# Nanobody binder for a winged helix-turn-helix domain-containing protein from Halobacteria

Target, a winged helix-turn-helix domain-containing protein from Halobacteria: MNERKSAHWMKQLDERILEYIDRDGMATPRMMARDRAFTASPSHIWERCQMLYYIRFVEPIYSDMYDLTTDGMLYLQGKIDADHRPKPTVERVLGG

Starting nanobody, numbered straight along the chain: EVQLVESGGGLVQAGGSLRLSCVASGITDIEKAMAWYRQPPGNERDWVATIGRTDSDYADSVKGRFTVSRDNAKNTLYLQMNSLEPEDTATYYCWDDRNKIWGQGTLVTVSS

The predicted pose of the binder on its target:
């Protein structure tokens, strides 16, 4: 089993989001927030989805429905390094 | 060869009900999420409902009126639409997340 090559800015919640979508398919932040593996609010999960979208590990299908990208799958498999991507900051992703 | 086919659309009066079906041929992994979208005339596709492995979610505009379900034995996704409003008029599409494919759509027209 390959270790993931996470970036130091990534949160444990980011890993849970990617794992959820990998297993169950596309999801809204609200669906994830109802899963017992999560303790975060829908709005907090949404914020992390924006960071993961910025680095192209997830993508929105429509509205706040997120799906896993090929890069997201490769990251979970330990095959790509998240720390070599531009760091998502609140200013860069959310504008403030 | 791999296809999603929606059916059950038609003309219905406001307040009425319809049940849409989406039959998946050549696809057997219905444990991944599937969804219904709709495209009102002259507008972009909007999300309607998603059914995941253990849970479902709905757009606020349809919550309480629409129910998504599936029958694994028949490889079929359903959308039960109750209390239909003219604003629900759209072509309804099935989406399969495993194969990243759309169906061809079924037209629902809700008259006043």
């Amino acid at each position: 089993m390959n270790e993931r090559k996470s970036a130091h800015w990534m949160k444990q919640l980011d890993e849970r989001i990617l794992e959820y979508i990998d297993r169950d398919g596309m999801a809204t932040p609200r669906m994830m927030a109802r899963d017992r593996a999560f303790t975060a609010s829908p709005s907090h999960i949404w914020e992390r989805c924006q960071m993961l979208y910025y680095i192209r590990f997830v993508e929105p299908i429509y509205s706040d429905m997120y799906d896993l990208t090929t890069d997201g799958m490769l990251y979970l498999q330990g095959k790509i390094d998240a720390d070599h991507r531009p760091k998502p900051t609140v200013e860069r992703v959310l504008g403030g | 060869e791999v296809q999603l086919v929606e059916s059950g659309g038609g003309l219905v009066q406001a307040g009425g009900s319809l049940r849409l079906s989406c039959v998946a041929s050549g696809i057997t992994d219905i444990e991944k999420a599937m969804a219904w979208y709709r495209q009102p005339p002259g507008n972009e596709r909007d999300w309607v409902a998603t059914i995941g492995r253990t849970d479902s979610d709905y757009a606020d505009s349809v919550k309480g009126r629409f129910t998504v379900s599936r029958d694994n034995a028949k490889n079929t996704l359903y959308l039960q639409m109750n209390s239909l409003e003219p604003e629900d008029t759209a072509t309804y599409y099935c989406w399969d997340d495993r194969n990243k494919i759309w169906g061809q759509g079924t037209l629902v027209t809700v008259s006043s």

Every structure and every verdict on binding here is computed, read from a modeled interface; none is a laboratory measurement.

## p.Asp57Ser with p.Lys100Tyr

This mutant changes two binder loops of the starting nanobody, the first current lead: p.Asp57Ser in CDR2 and p.Lys100Tyr in CDR3. The predicted effect is neutral, and the starting nanobody remains the lead. Asp57 forms a salt bridge with target Arg30 and a hydrogen bond with target Thr28, while Lys100 pairs with target Asp67. Ser57 and Tyr100 keep only faint contacts. The binder also shifts in the model, and Trp47 gains contact with target Ile61 and Tyr62, which may offset the lost charge pairs. The two edits cannot be judged separately.

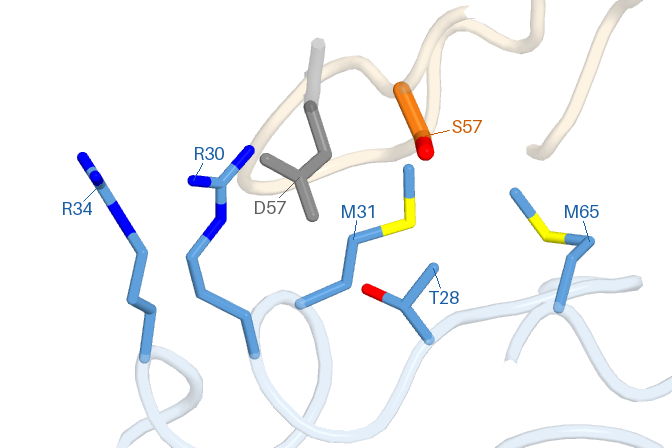
Close-up of p.Asp57Ser, with the old side chain in gray, the new one in orange and target residues Thr28, Arg30, Met31, Arg34 and Met65 in blue. Only one of the repeated predictions is pictured each time, with dashes for its possible hydrogen bonds; the text counts only contacts that most of the models share.

## p.Asp97Trp

Here the edit is p.Asp97Trp, in CDR3. It is computed to be unfavorable, so the lead is unchanged. Asp97 hydrogen-bonds to the backbone of target Met26 and touches that residue, although it also sits near target Asp67, a like charge. Trp97 spreads over target Gly25, Met26 and Asp67 and hydrogen-bonds to Asp67, but the bond to the Met26 backbone is gone. Losing that bond probably costs more than the extra aromatic surface returns.

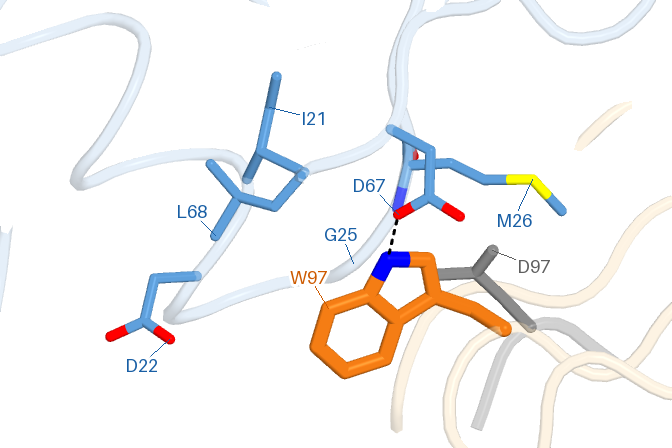
Close-up of p.Asp97Trp beside target residues Ile21, Asp22, Gly25, Met26, Asp67 and Leu68.

## p.Thr50Trp

The edit p.Thr50Trp falls in CDR2, at a position facing target Met31 and Met65. Its predicted effect is strongly negative, and the starting nanobody stays in place. Thr50 is a small residue resting against both methionines. With Trp50 the model no longer settles on a reliable arrangement of the two proteins, so no new contacts can be read. The likely reason is size: tryptophan is far bulkier than threonine.

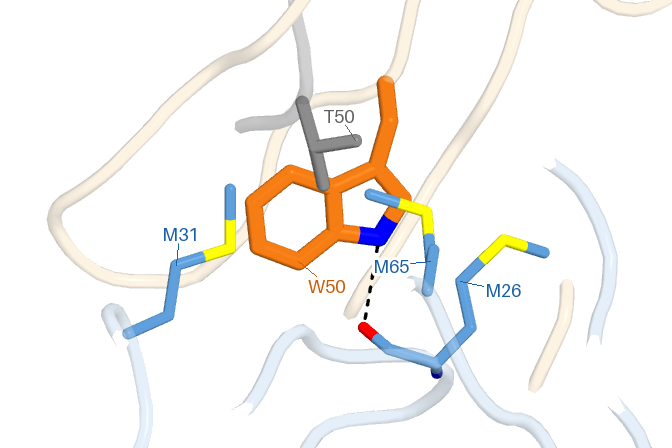
Close-up of p.Thr50Trp near target residues Met26, Met31 and Met65.

## p.Asp55Leu

Also in CDR2, p.Asp55Leu exchanges an acidic side chain for a greasy one. The edit is computed to be unfavorable and is not kept. Asp55 forms a salt bridge with target Arg34. Leu55 still lies against Arg34, and touches target Asp35 as well, but it carries no charge to pair with the arginine. That missing charge pair is the probable cause, since leucine offers little to two charged neighbors.

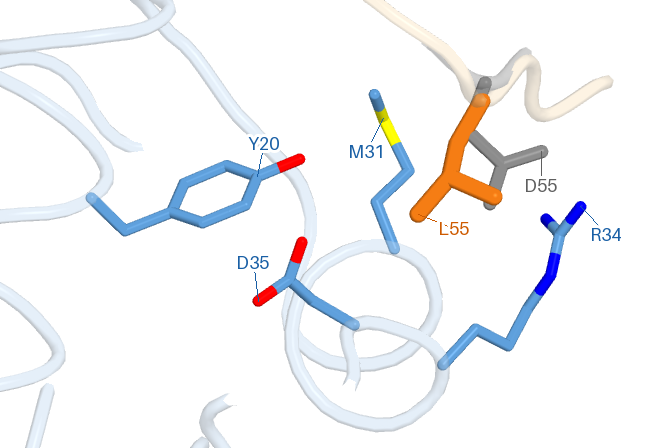
Close-up of p.Asp55Leu with target residues Tyr20, Met31, Arg34 and Asp35.

## p.Lys32His with p.Asp97Lys

This mutant combines p.Lys32His in CDR1 with p.Asp97Lys in CDR3. The predicted effect is strongly negative, leaving the lead as it was. In the starting nanobody, Lys32 hydrogen-bonds to the backbone of target Asp22, and Asp97 does the same to the backbone of target Met26. The model gives no dependable placement for the mutant, so the fate of either contact is unknown. Replacing Asp97 may again be harmful, as with tryptophan, but the pair does not show how much His32 contributes.

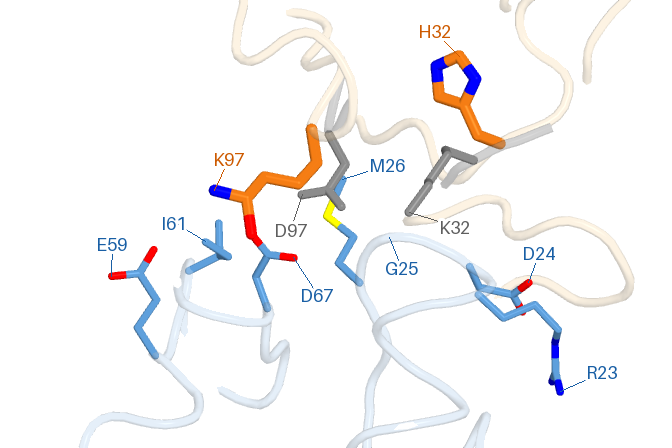
Close-up of p.Asp97Lys and p.Lys32His around target residues Arg23, Asp24, Gly25, Met26, Glu59, Ile61 and Asp67.

## p.Asp97Arg

The edit p.Asp97Arg reverses the charge at the same CDR3 position, this time alone. It is computed to be strongly unfavorable, and the lead does not change. On paper the swap looks sensible: Asp97 sits near the like charge of target Asp67, and Arg97 does form a salt bridge with it. Yet Arg97 loses both the hydrogen bond to the Met26 backbone and the contact with that residue. The new charge pair apparently does not make up for them.

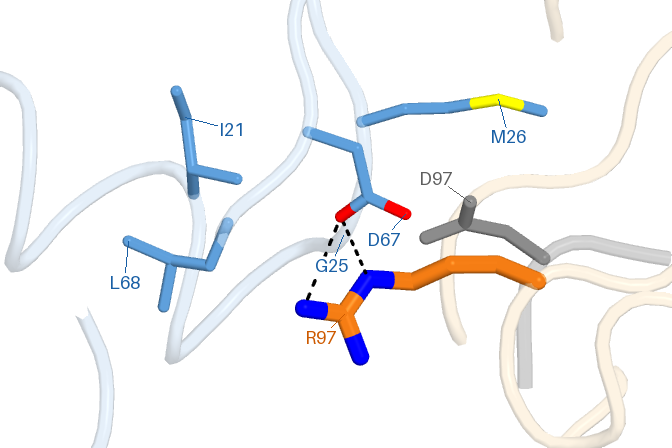
Close-up of p.Asp97Arg with target residues Ile21, Gly25, Met26, Asp67 and Leu68.

## p.Gly52Arg

In CDR2, p.Gly52Arg puts a long, charged side chain where there was none. The edit is computed to be favorable, and this mutant becomes the current lead. Gly52 has only slight contact with target Met31. Arg52 hydrogen-bonds to the backbone of target Tyr20, Gly25 and Met26, forms a salt bridge with target Asp24, and lies along Tyr20, Ala27 and Met31. It does sit close to target Arg23, a like charge. The likely gain comes from its length and its capacity for several polar contacts at once.

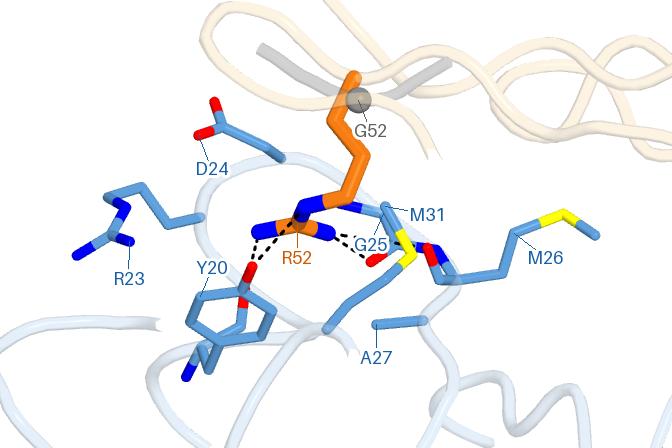
Close-up of p.Gly52Arg among target residues Tyr20, Arg23, Asp24, Gly25, Met26, Ala27 and Met31.

## p.Asp97Ser

Built on the Arg52 lead, p.Asp97Ser returns to CDR3 with a small, neutral, polar residue. The predicted effect is strongly negative, so Asp97 stays. Ser97 hydrogen-bonds to target Asp67 but no longer to the backbone of target Met26. Elsewhere, the backbone pairing between binder Ala33 and target Asp24 disappears, while Tyr37, Asp46 and Trp47 pick up new contacts. The loss at Met26 is the probable common thread, as tryptophan and arginine at this position lose the same bond.

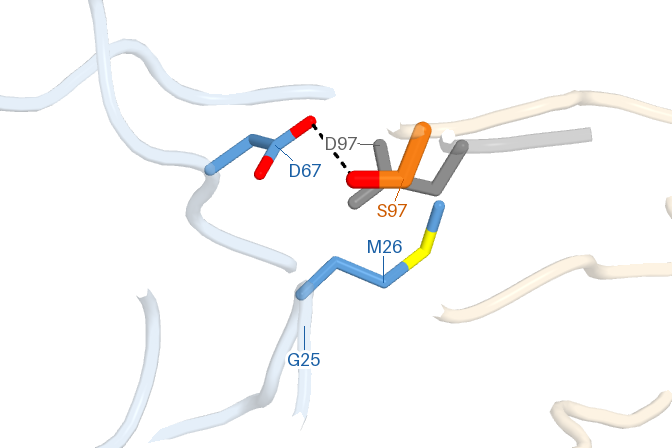
Close-up of p.Asp97Ser with target residues Gly25, Met26 and Asp67.

## p.Lys100Thr

Here p.Lys100Thr shortens a CDR3 side chain and removes its charge. It is computed to be strongly unfavorable, and the Arg52 lead is retained. Lys100 forms a salt bridge with target Asp67, which threonine cannot do. That loss alone is not a full explanation, because Tyr100 also gives up the salt bridge and, alongside Ser57, comes out neutral. The model finds no trustworthy arrangement for the Thr100 mutant, so its contacts offer no further clue.

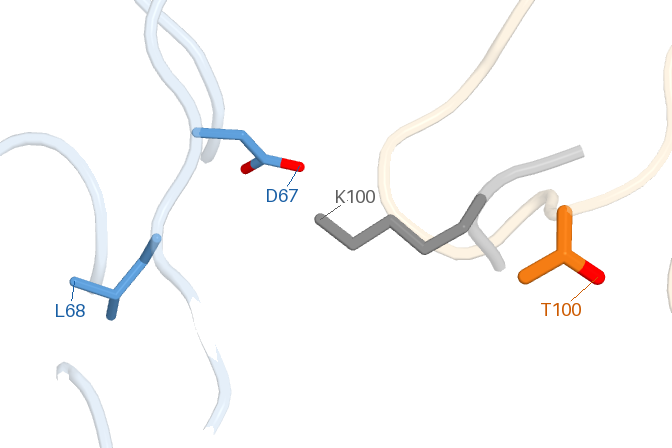
Close-up of p.Lys100Thr, laid onto the earlier design's pose, with target residues Asp67 and Leu68.

## p.Arg52Gly with p.Ser56Ala

This mutant takes the lead's Arg52 back to glycine with p.Arg52Gly and adds p.Ser56Ala, both in CDR2. The pair is computed to be unfavorable, and the lead keeps Arg52 and Ser56. Gly52 gives up the hydrogen bonds to the backbone of target Tyr20, Gly25 and Met26, along with the salt bridge to Asp24. At position 56, the binder's own backbone makes the hydrogen bond to target Arg34, and it persists with alanine. Losing the arginine is therefore the likelier cause, though Ala56 is not tested alone.

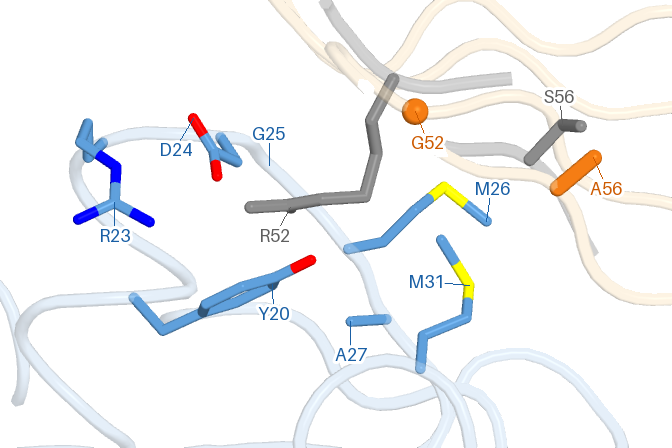
Close-up of p.Arg52Gly and p.Ser56Ala with target residues Tyr20, Arg23, Asp24, Gly25, Met26, Ala27 and Met31.

## p.Ala33Phe

The edit p.Ala33Phe enlarges a small CDR1 residue. Its predicted effect is strongly negative, and the lead is not replaced. Ala33 pairs backbone to backbone with target Asp24 and rests against target Gly25. With Phe33 the modeled complex is no longer reliable, so the old contacts cannot be traced. Crowding is the probable reason, given how much larger phenylalanine is than alanine.

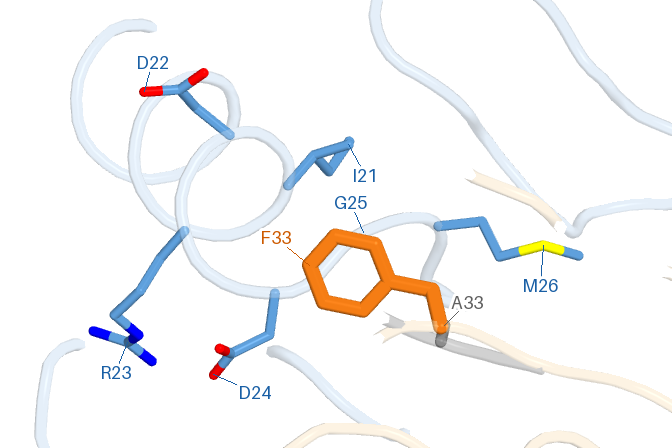
Close-up of p.Ala33Phe, laid onto the earlier design's pose, with target residues Ile21, Asp22, Arg23, Asp24, Gly25 and Met26.

## p.Lys32Tyr with p.Tyr58Arg

Two edits go into the Arg52 lead together: p.Lys32Tyr in CDR1 and p.Tyr58Arg in CDR2. The predicted effect is positive, and the mutant becomes the current lead. Lys32 hydrogen-bonds to the backbone of target Asp22 and Arg23; Tyr32 instead lies against Arg23, Asp24 and Gly25. At position 58 the bond to target Arg30 comes from the binder's backbone and is the same before and after. The broad aromatic ring of Tyr32 may help, but the two edits are never separated, so neither can claim the gain.

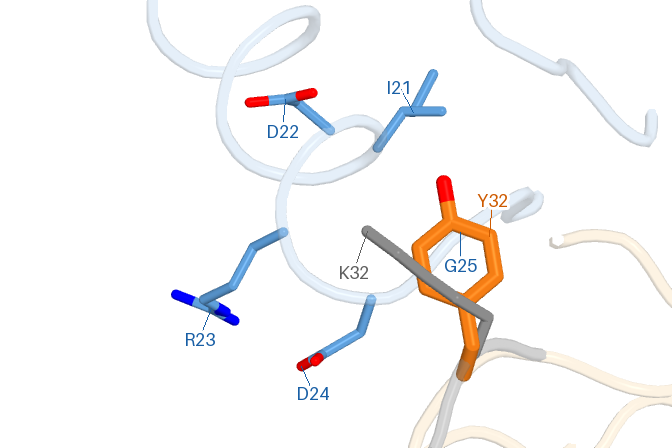
Close-up of p.Lys32Tyr with target residues Ile21, Asp22, Arg23, Asp24 and Gly25.

## p.Asp57Tyr

In the new lead, p.Asp57Tyr replaces an acidic CDR2 residue with an aromatic one. The edit is computed to be neutral and is not carried forward. Asp57 now forms salt bridges with both target Arg30 and Arg34. Tyr57 has neither, but it reaches target Thr28 and Met65 while still touching Met31. Around it, Trp47 takes up contacts with target Ile61 and Tyr62 as Tyr37 loses them. Added nonpolar contact plausibly balances the missing charge pairs.

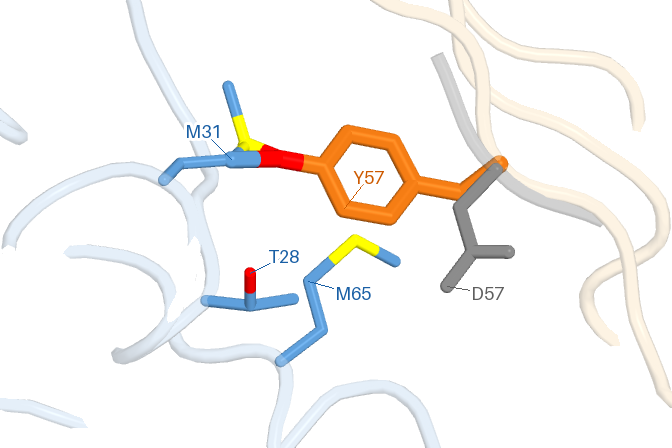
Close-up of p.Asp57Tyr, with the old binder laid onto the new pose, and target residues Thr28, Met31 and Met65.

## p.Thr50Ile

The edit p.Thr50Ile revisits the CDR2 position facing the methionines, now with a branched, nonpolar side chain. It is computed to be favorable, and this mutant takes over as the current lead. In the preceding lead Thr50 touches only target Met65; Ile50 touches Met26, Met31 and Met65. Isoleucine probably suits this greasy patch because it is nonpolar, yet much smaller than the tryptophan tried earlier. Nearby, Trp47 also gains a hydrogen bond to target Asp64.

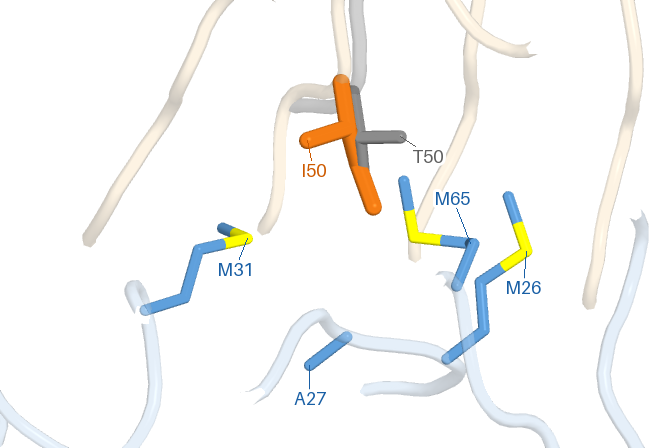
Close-up of p.Thr50Ile with target residues Met26, Ala27, Met31 and Met65.

## p.Arg52Ala

With Ile50 in place, p.Arg52Ala trims the CDR2 arginine to a methyl group. The predicted effect is negative, and Arg52 stays in the lead. Arg52 hydrogen-bonds to the backbone of target Tyr20, Gly25 and Met26. Ala52 loses all of these and keeps only light contact with target Asp24 and Met31. Its short, nonpolar side chain cannot replace those polar contacts, which likely accounts for the drop.

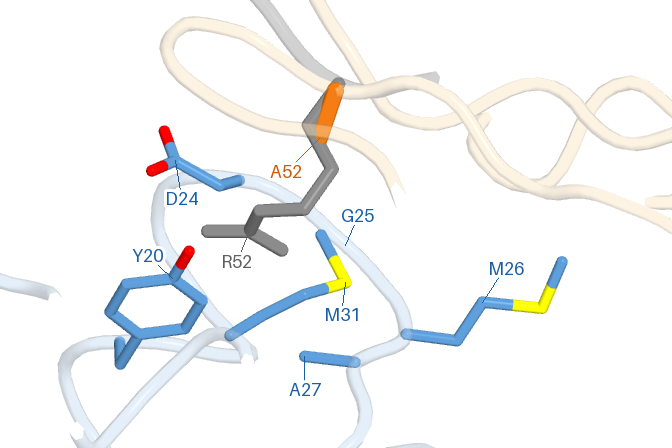
Close-up of p.Arg52Ala with target residues Tyr20, Asp24, Gly25, Met26, Ala27 and Met31.

## p.Asp57Glu

The edit p.Asp57Glu lengthens the CDR2 acid by one carbon and keeps its charge. Its predicted effect is neutral, so Asp57 remains. Both versions form salt bridges with target Arg30 and Arg34 and touch target Met31. The preserved charge probably explains the even result. Trp47 gains a hydrogen bond to target Ser63, without a visible benefit to the prediction.

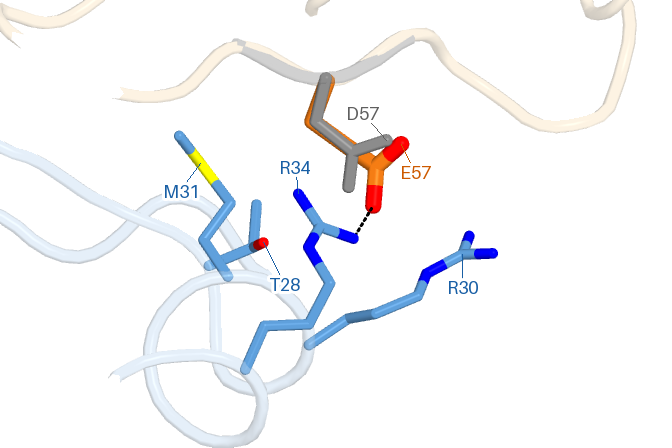
Close-up of p.Asp57Glu with target residues Thr28, Arg30, Met31 and Arg34.

## p.Glu31Ile with p.Arg52Gly

This mutant pairs p.Glu31Ile in CDR1 with p.Arg52Gly in CDR2. It is computed to be strongly unfavorable, and the Ile50 lead stands. Neither Glu31 nor Ile31 has a steady contact with the target. Gly52, by contrast, loses the arginine's hydrogen bonds to the backbone of target Tyr20, Gly25 and Met26, and Trp47 loses its bond to target Asp64. The missing arginine probably accounts for part of the drop, but any share due to Ile31 remains open.

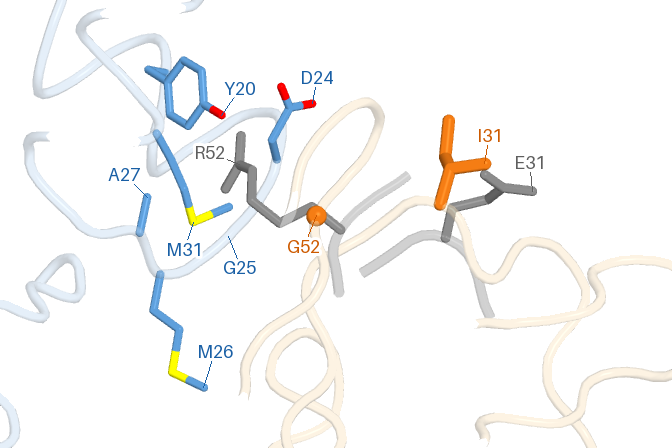
Close-up of p.Arg52Gly and p.Glu31Ile with target residues Tyr20, Asp24, Gly25, Met26, Ala27 and Met31.

## Final design

The overall best is the Ile50 mutant, which carries p.Lys32Tyr, p.Thr50Ile, p.Gly52Arg and p.Tyr58Arg. It is predicted to be far better than the starting nanobody, with a confidently modeled interface.

Final nanobody: EVQLVESGGGLVQAGGSLRLSCVASGITDIEYAMAWYRQPPGNERDWVAIIRRTDSDRADSVKGRFTVSRDNAKNTLYLQMNSLEPEDTATYYCWDDRNKIWGQGTLVTVSS

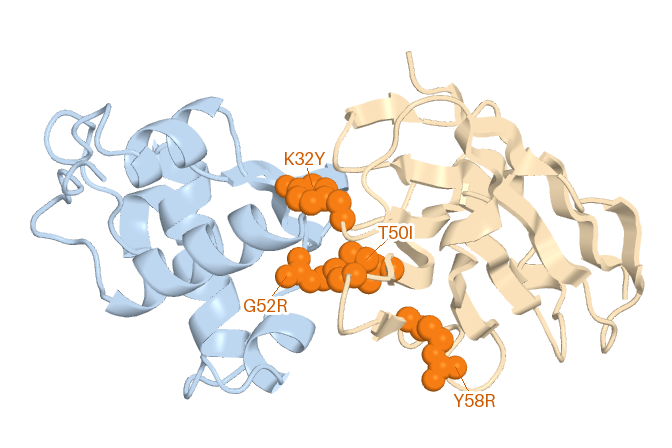
The whole final complex, with the target in pale blue, the binder in pale orange and the side chains that differ from the start as orange spheres.

## What this target wants from a binder

The predictions favor a long, basic side chain at binder position 52, where arginine reaches the exposed backbone of target Tyr20, Gly25 and Met26. Alanine is worse there, as is glycine in every mutant that has it. Position 50 faces target Met26, Met31 and Met65 and favors a mid-sized nonpolar residue; isoleucine improves on threonine, while tryptophan seems too large.

Position 97 favors aspartate, whose side chain bonds to the Met26 backbone. Tryptophan, arginine and serine all lose that bond and all score worse, even when they gain a contact with target Asp67. Position 55 favors an acid to pair with target Arg34. Position 33 should stay small.

Other positions allow more freedom or leave more doubt. At 57, aspartate, glutamate and tyrosine come out even, so charge is useful but not essential. Lysine at 100 is the safer choice: threonine does badly, while tyrosine is tolerated alongside Ser57. Tyrosine at 32 and arginine at 58 are favored only as a pair.

What to avoid, then, is bulk at positions 33 and 50, the loss of the acid at 55 or 97, and a short side chain at 52.